Editing a minibinder against glucosamine 6-phosphate N-acetyltransferase

The target is a eukaryotic glucosamine 6-phosphate N-acetyltransferase.

Target sequence: MVHSNSLFSCAVLGAAAQSAVPDGYELRPLELTDFRKGYIDCLANLTVVGDVTEQLFAESFEEMQRAGGYFVVVIEDLASQRIVATGTLVVEQKFLRMCGRVGHIEDIVVAEGQEGKRFGKTIVTRLLHIAETLGCYKSILDCAEDNVPFYEKCGLTRKAVQMALYAPNK

Starting binder sequence: SAAAAREVLDGVLEEVKQAESFDELEGLLPIVQMLQSAYSKEQIEEQITKLKTAFPEARARVAAQ

This is the structural model for those sequences.
Amino acid sequence: MVHSNSLFSCAVLGAAAQSAVPDGYELRPLELTDFRKGYIDCLANLTVVGDVTEQLFAESFEEMQRAGGYFVVVIEDLASQRIVATGTLVVEQKFLRMCGRVGHIEDIVVAEGQEGKRFGKTIVTRLLHIAETLGCYKSILDCAEDNVPFYEKCGLTRKAVQMALYAPNK
Amino acid sequence: SAAAAREVLDGVLEEVKQAESFDELEGLLPIVQMLQSAYSKEQIEEQITKLKTAFPEARARVAAQ
């Protein structure tokens, strides 16, 4: 079901998505109202988020929605109505491989205190499924050395090293 | 897989039929376009044929609100 409130169509998640989480939890697309369910607080477990207002969140959400190719999924704890895990798939259109597409897995986070429920693997596995369904010829990510075993258990393998150049402080 | 793609398109078809705004309809187009480029016509022909009818009908319905 898609409302203007959802980032993308829940049909994309596939039928098995509903059984991928324990009772009392829901795996679904990011919704505009997830700002009020602590989505930004959940992301803060990963890295610096800054002071994101509800207006800034909504503007960024709508930009992603218009652009297409952004698949942010969340796990909601239905009892508390709080976001407890999230992950992002960005689909890149290329000319390589007969104008193929590449899935980029980004921003995988499980909230503090929610470890041990397989939420990270559930999210990564679902994002890989979305990428495969959309016809991506590969899915890739970068991770810290400590996280390599986790992603290997999700079916990814080591390929290359990340190269980065950070913009000057703005 | 083609089977998964057909299931996605079937779900999108139902969402097109229920859409209440142009924004909802526009949000569904990228998924359809991605699947059309990723799969052969034979693999998803039935779903695409239904969507070709459903989108104009939904746009007309929303425009009439």
């Amino acid at each position: 079901m898609v409302h203007s409130n959802s980032l993308f169509s829940c049909a994309v998640l596939g039928a098995a998505a509903q059984s991928a989480v324990p009772d009392g939890y829901e795996l679904r697309p990011l919704e505009l109202t997830d700002f009020r369910k602590g989505y930004i607080d959940c992301l803060a477990n990963l890295t610096v988020v800054g002071d994101v207002t509800e207006q800034l969140f909504a503007e960024s959400f709508e930009e992603m929605q218009r652009a297409g190719g952004y698949f942010v999924v969340v796990i909601e704890d239905l009892a508390s109505q709080r976001i407890v895990a999230t992950g992002t798939l960005v689909v890149e259109q290329k000319f390589l491989r007969m104008c193929g597409r590449v899935g980029h897995i980004e921003d995988i986070v499980v909230a503090e205190g929610q470890e041990g429920k397989r939420f990270g693997k559930t999210i990564v596995t679902r994002l890989l499924h979305i990428a495969e369904t959309l016809g991506c010829y590969k899915s890739i990510l970068d991770c810290a050395e400590d996280n390599v075993p986790f992603y290997e258990k999700c079916g990814l393998t080591r390929k290359a090293v990340q190269m980065a150049l950070y913009a000057p402080n703005k | 897989s083609a089977a998964a793609a057909r299931e996605v398109l079937d779900g999108v078809l139902e969402e097109v039929k229920q859409a209440e705004s142009f924004d909802e309809l526009e949000g569904l187009l990228p998924i359809v376009q991605m699947l059309q480029s990723a799969y052969s016509k034979e693999q998803i022909e039935e779903q695409i044929t239904k969507l070709k009818t459903a989108f104009p009908e939904a746009r007309a319905r929303v425009a009439a609100q």

All structures and effects on binding described here are computed predictions, not measurements.

The first variant combines L28→T and A38→L in the binder's second helix, and predicted binding is far weaker. Originally L28 only grazes target S9, and A38 lies at the edge of target L134 and G135. The edited binder cannot be placed reliably, so there are no new contacts to interpret. The starting design remains the running best.

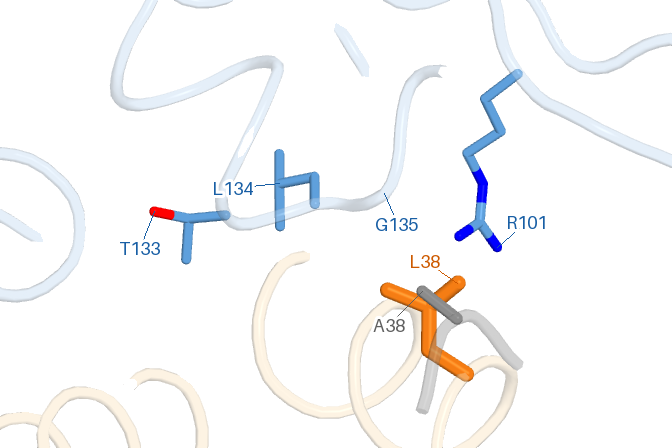
Binder edit A38→L near target T133, L134 and G135, with the old side chain gray, the new one orange and target residues blue. In every panel, a dashed line is a polar contact in that particular model; the text goes by what most predictions agree on, which may be fewer bonds.

Pairing L28→I with L35→Y is disfavored by the calculation. I28 loses the light touch on target S9. Y35 retains the leucine's contact with target L134 and also hydrogen-bonds to T133. Although other contacts form, binder V8, P30 and I31 separate from target A11, G68 and V12, respectively. The added polar bonding may not repay that lost packing.

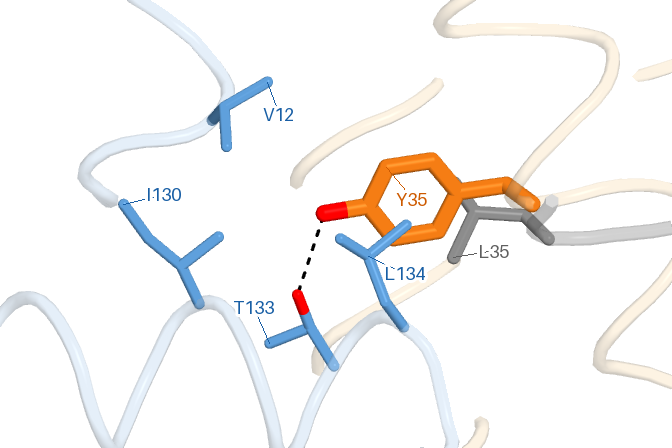
Binder edit L35→Y among target V12, I130, T133 and L134.

With A38→L alone, the design is expected to be a weaker binder. Leucine rests more fully against target L134 and G135, but the binder shifts, its Y39 loses a hydrogen bond to the backbone of target T133, and its D23 approaches the similarly charged target E62. There seems to be little room at position 38. The milder setback also suggests that L28→T contributed in the first variant.

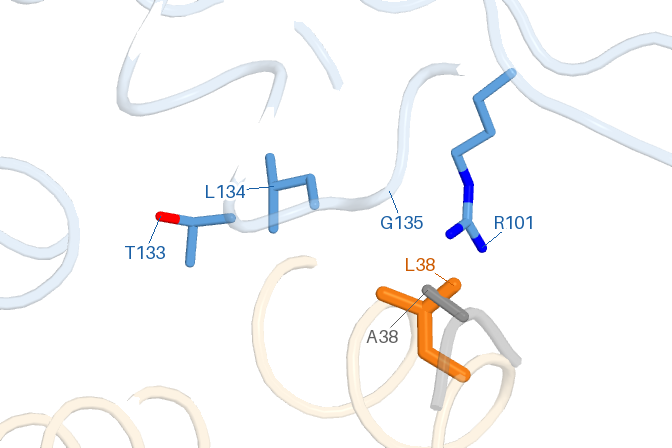
Binder edit A38→L beside target R101, T133, L134 and G135.

Predicted binding also falls with V8→I and A38→I. In the first helix, V8 lies against target A11 and V12, whereas I8 keeps only V12. I38 presses against target L134 and G135, while binder I31 loses target F71. Larger side chains may be displacing their neighbors, though either edit could be responsible.

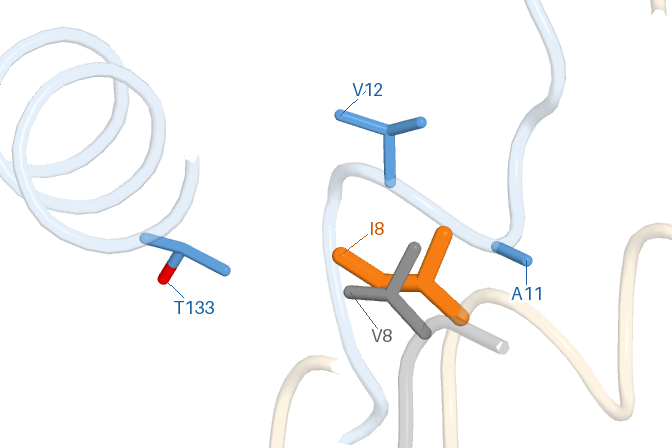
Binder edit V8→I next to target A11, V12 and T133.

The calculation strongly disfavors A5→S together with L28→Q. A5 and L28 only brush target T133 and S9, respectively, and the variant has no dependable modelled position. Such light contacts do not explain the result. One possibility is that L28 supports the binder's own fold in a way that polar glutamine cannot.

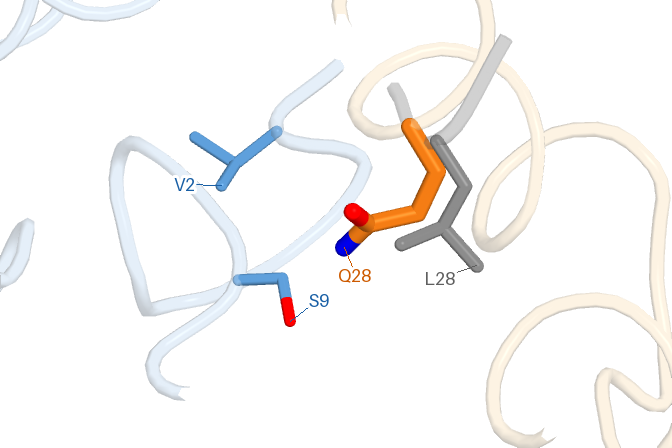
Binder edit L28→Q near target V2 and S9.

A variant with E24→S and A38→D is expected to be a much weaker binder. E24, early in the second helix, originally lies against target H3 and S4. No reliable complex emerges after the edits. Aspartate could be costly beside nonpolar target L134, where it might shed water without finding a charged partner, but its effect is not isolated.

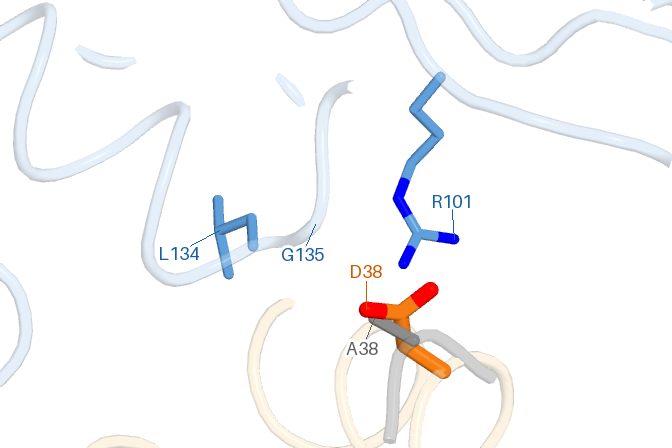
Binder edit A38→D near target R101, L134 and G135.

When E24→S accompanies M34→E, predicted binding is again far weaker. M34 lies against target R101 and L134 and forms a backbone hydrogen bond with R101. Glutamate might seem a natural partner for arginine, yet the binder's placement becomes uncertain. Removing nonpolar packing is a plausible cause, although E24→S, shared with the previous variant, could also matter.

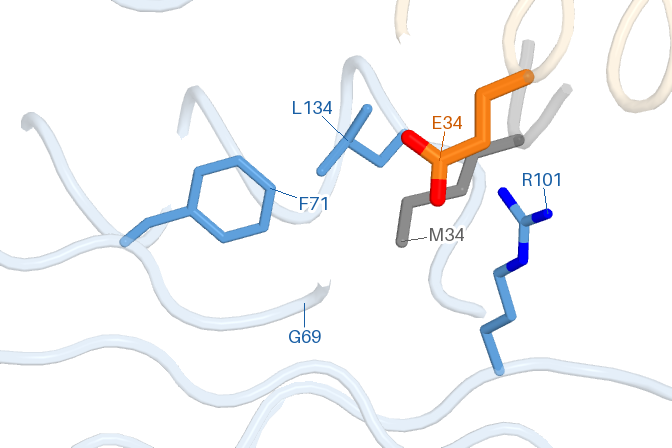
Binder edit M34→E among target G69, F71, R101 and L134.

The combination of A4→S and V62→I is favored by the calculation. Serine preserves the alanine's contact with target T133 and adds a hydrogen bond to it. Binder Y39 gains a bond to the backbone of target E132, while P30 leaves target G68. Position 62, in the third helix, stays off the interface. The small hydroxyl offers the more visible explanation, but an indirect effect of I62 is possible. Both edits enter the running best.

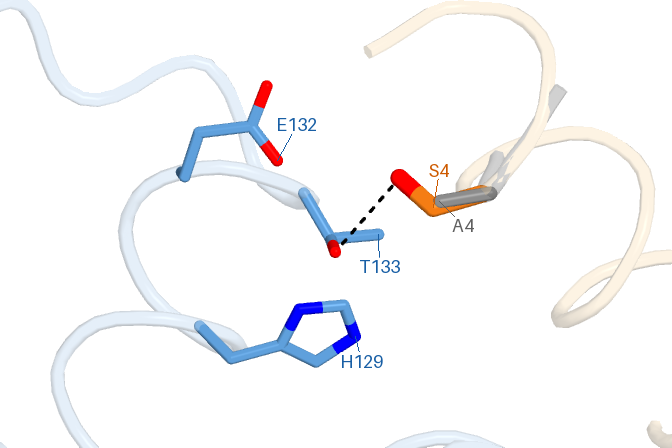
Binder edit A4→S beside target H129, E132 and T133.

E24→Q leaves predicted binding essentially unchanged. In the running best, E24 only skims target H3, and the similarly sized but neutral glutamine settles against target S4. The negative charge appears unimportant here, and the edit is not kept.

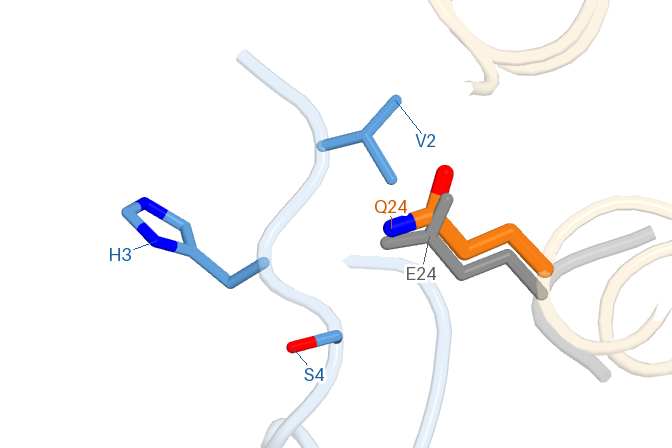
Binder edit E24→Q near target V2, H3 and S4.

Introducing E15→V and M34→L weakens predicted binding. Valine cannot reproduce the glutamate's hydrogen bond to target S9. L34 retains packing and backbone bonding with target R101 but loses L134, and binder V8 loses target A11. New hydrogen bonds from binder S4 and E7 apparently do not compensate. Branched leucine may fit this site less readily than flexible methionine.

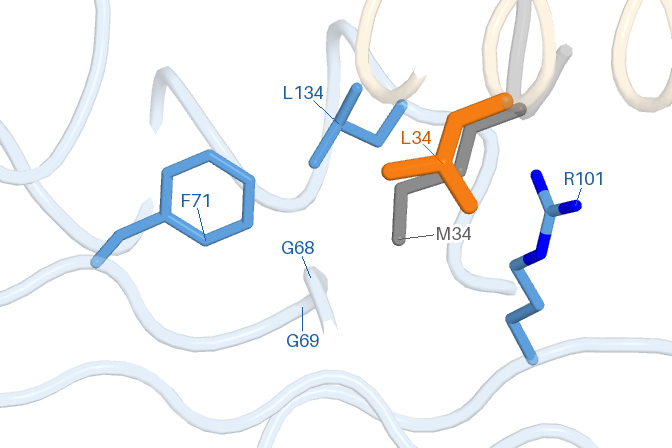
Binder edit M34→L among target G69, F71, R101 and L134.

With V12→I and G27→R, the design is expected to be a stronger binder. I12, like the valine, makes only glancing contact with target S9 and A11. Glycine 27 offers no side chain, whereas arginine reaches from the second helix to lie along target Q65 and hydrogen-bond to it. That reach probably helps, and replacing glycine may steady the helix, though the edits are not tested separately. Both are carried forward.

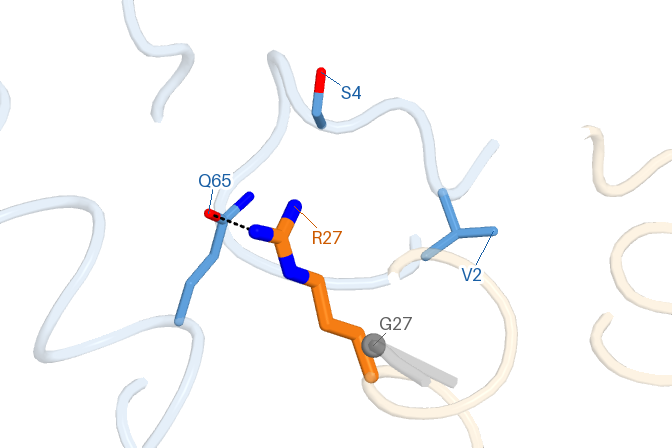
Binder edit G27→R near target V2, S4 and Q65.

The calculation is indifferent to P56→E. Neither residue at this third-helix position holds a contact with the target. Binder R27 picks up a contact with target S4, to no evident benefit, and the running best keeps P56.

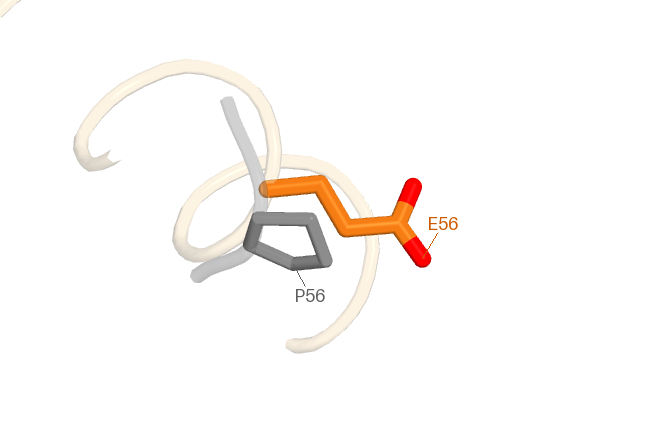
Binder edit P56→E, with no target residue close enough to draw.

Predicted binding drops sharply for M34→E with Y39→S. Y39, in the loop after the second helix, lies against target T133 and hydrogen-bonds to the backbone of E132 and T133. Serine is probably too short to do the same, while the other edit again puts a charge where methionine meets target R101. The variant yields no trustworthy complex, so the two effects cannot be separated.

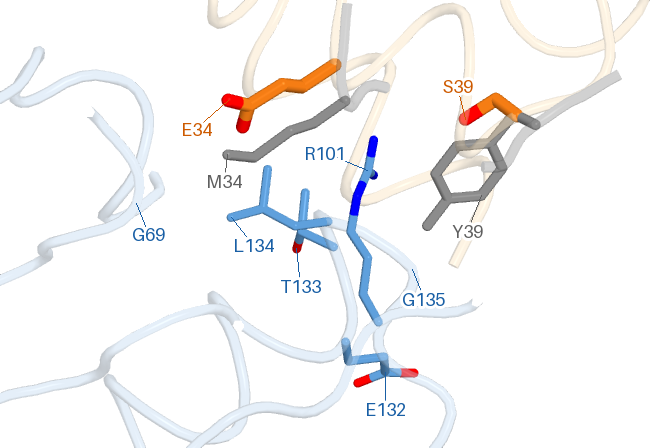
Binder edits M34→E and Y39→S around target R101, E132, T133 and L134.

The pair G11→R and S37→P is disfavored by the calculation. R11 makes fuller contact with target A11, as does binder I12. However, P37 gives up the serine's hydrogen bond to target R101, and binder S4 loses its bond to target T133. Proline has neither a hydroxyl nor a backbone NH, so it may both remove a polar contact and distort the second helix.

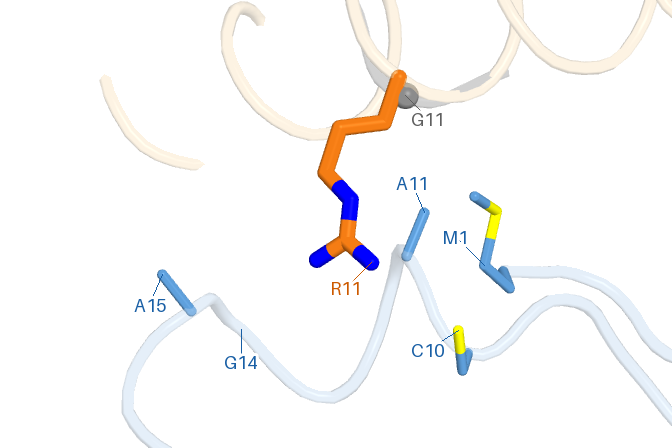
Binder edit G11→R beside target C10, A11, G14 and A15.

P30→R on its own strengthens predicted binding. The proline has no persistent target contact in the running best, while arginine hydrogen-bonds to the backbone of target Q65. Binder M34 also gains contact with target V91. A long hydrogen-bond donor suits an accessible backbone carbonyl, and removing proline may let the second helix sit better. This variant becomes the running best.

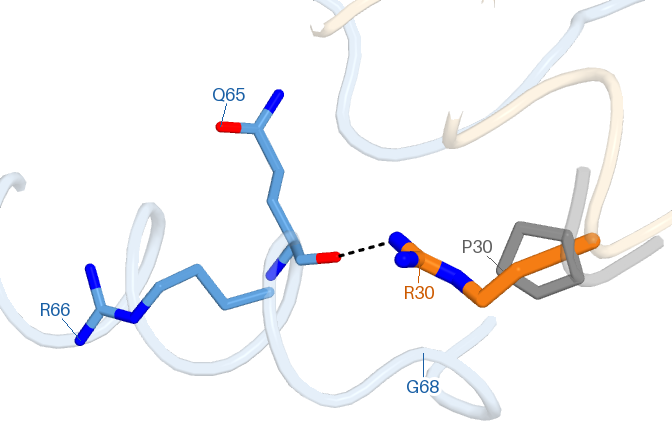
Binder edit P30→R near target Q65, R66 and G68.

Applying S4→A and R27→Q gives a design expected to bind more weakly. A4 still touches target T133 but cannot hydrogen-bond through its side chain, while Q27 lies against target Q65 much as arginine does. Binder L35 loses target T133, and Y39 loses its bond to target E132. That bond first appeared alongside S4, suggesting that the serine helps align this region, although R27→Q may share responsibility.

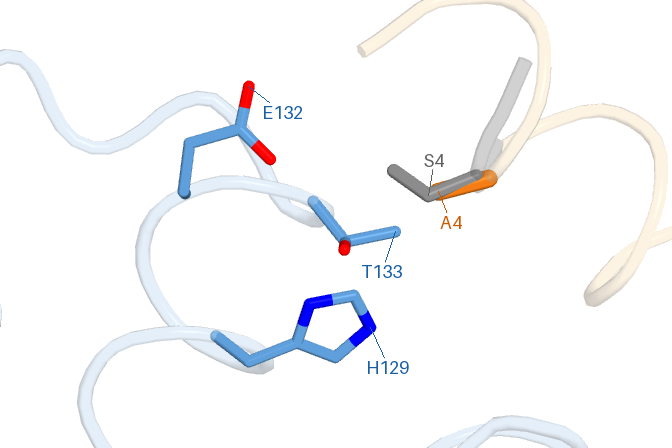
Binder edit S4→A beside target H129, E132 and T133.

For M34→Q with S37→W, predicted binding is weaker. Q34 remains against target R101 and L134 but loses V91 and the backbone hydrogen bond to R101. Tryptophan covers target C99 and R101 at the cost of the serine's hydrogen bond. Its broad ring apparently cannot make up for the contacts lost across the two positions.

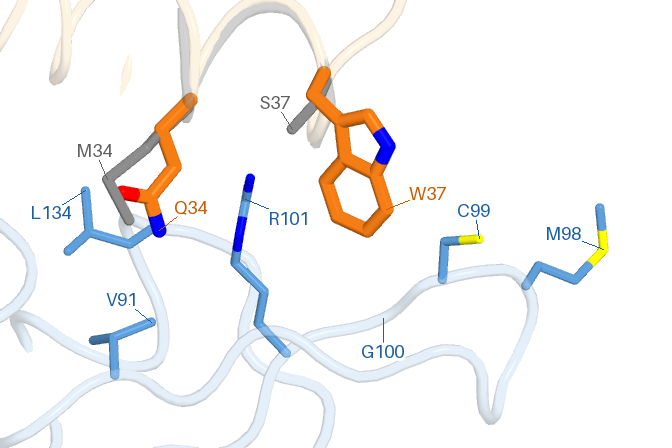
Binder edits M34→Q and S37→W among target V91, C99, R101 and L134.

E15→K makes no appreciable difference to predicted binding and is not kept. The hydrogen bond and packing with target S9 give way to light contacts with S9, C10 and A11, and binder V8 loses target A11. Even charge reversal is tolerated, so the S9 bond seems dispensable. This points toward M34→L in the earlier pairing with E15→V, though valine need not behave like lysine.

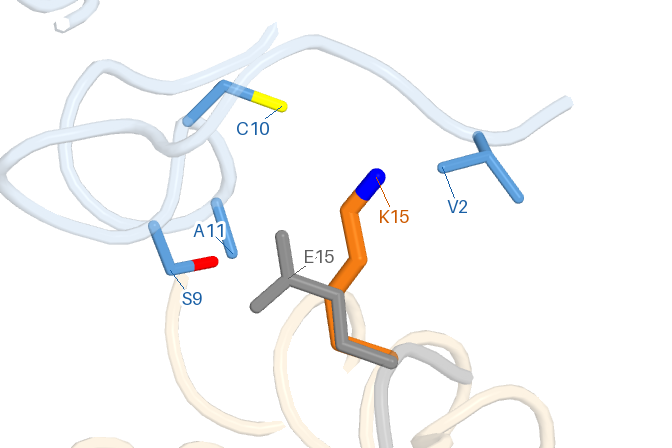
Binder edit E15→K near target S9, C10 and A11.

Together, A5→T and S37→Q are strongly disfavored by the calculation. T5 turns a slight touch on target T133 into a hydrogen bond to its backbone. Q37 keeps a bond to target R101 and adds one to the backbone of C99, while binder S4 loses its packing against target T133. These contacts do not explain so large a decline, and they show that extra hydrogen bonds need not improve a design.

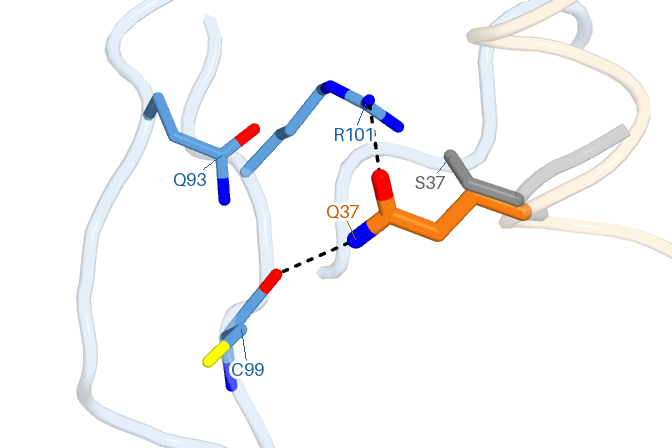
Binder edit S37→Q beside target Q93, C99 and R101.

The best design overall carries A4→S, V12→I, G27→R, P30→R and V62→I. It is expected to be a much stronger binder than the starting design, and its interface is predicted with confidence.

Final binder sequence: SAASAREVLDGILEEVKQAESFDELERLLRIVQMLQSAYSKEQIEEQITKLKTAFPEARARIAAQ

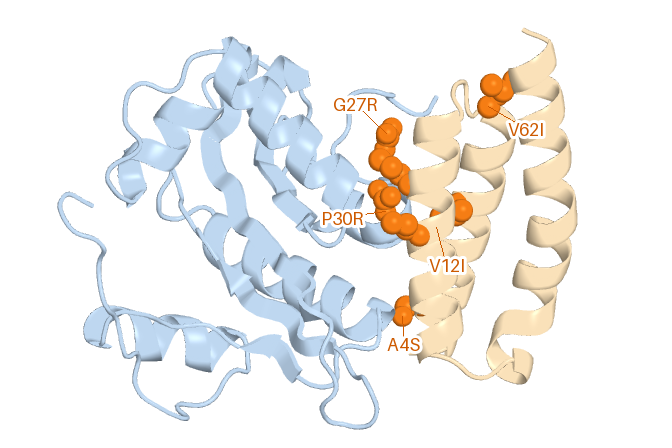
The final complex, with the target pale blue, the binder pale orange and side chains that differ from the start shown as orange spheres.

Against this target, the predictions favor a nonpolar center bordered by well-placed hydrogen bonds. Binder V8 meets target A11 and V12, I31 meets V12 and F71, and L35 meets T133 and L134. Binder position 34 appears best served by flexible methionine, which spans target V91, R101 and L134.

Around this center, the favored binder has a small hydroxyl at position 4 for target T133, another at 37 for target R101, and tyrosine at 39 for the backbone of target E132 and T133. Arginines at binder positions 27 and 30 reach target Q65, and R30 is the only gain traced to a single edit. Binder positions 15, 24 and 56 each tolerate at least one substitution.

The predictions argue most directly against added bulk at binder position 38, where alanine is preferred. They also discourage replacing binder A5, L28, M34 or S37, and enlarging V8 or L35, although that evidence comes from paired edits. Above all, they favor new contacts that leave the existing packing and the binder's placement intact.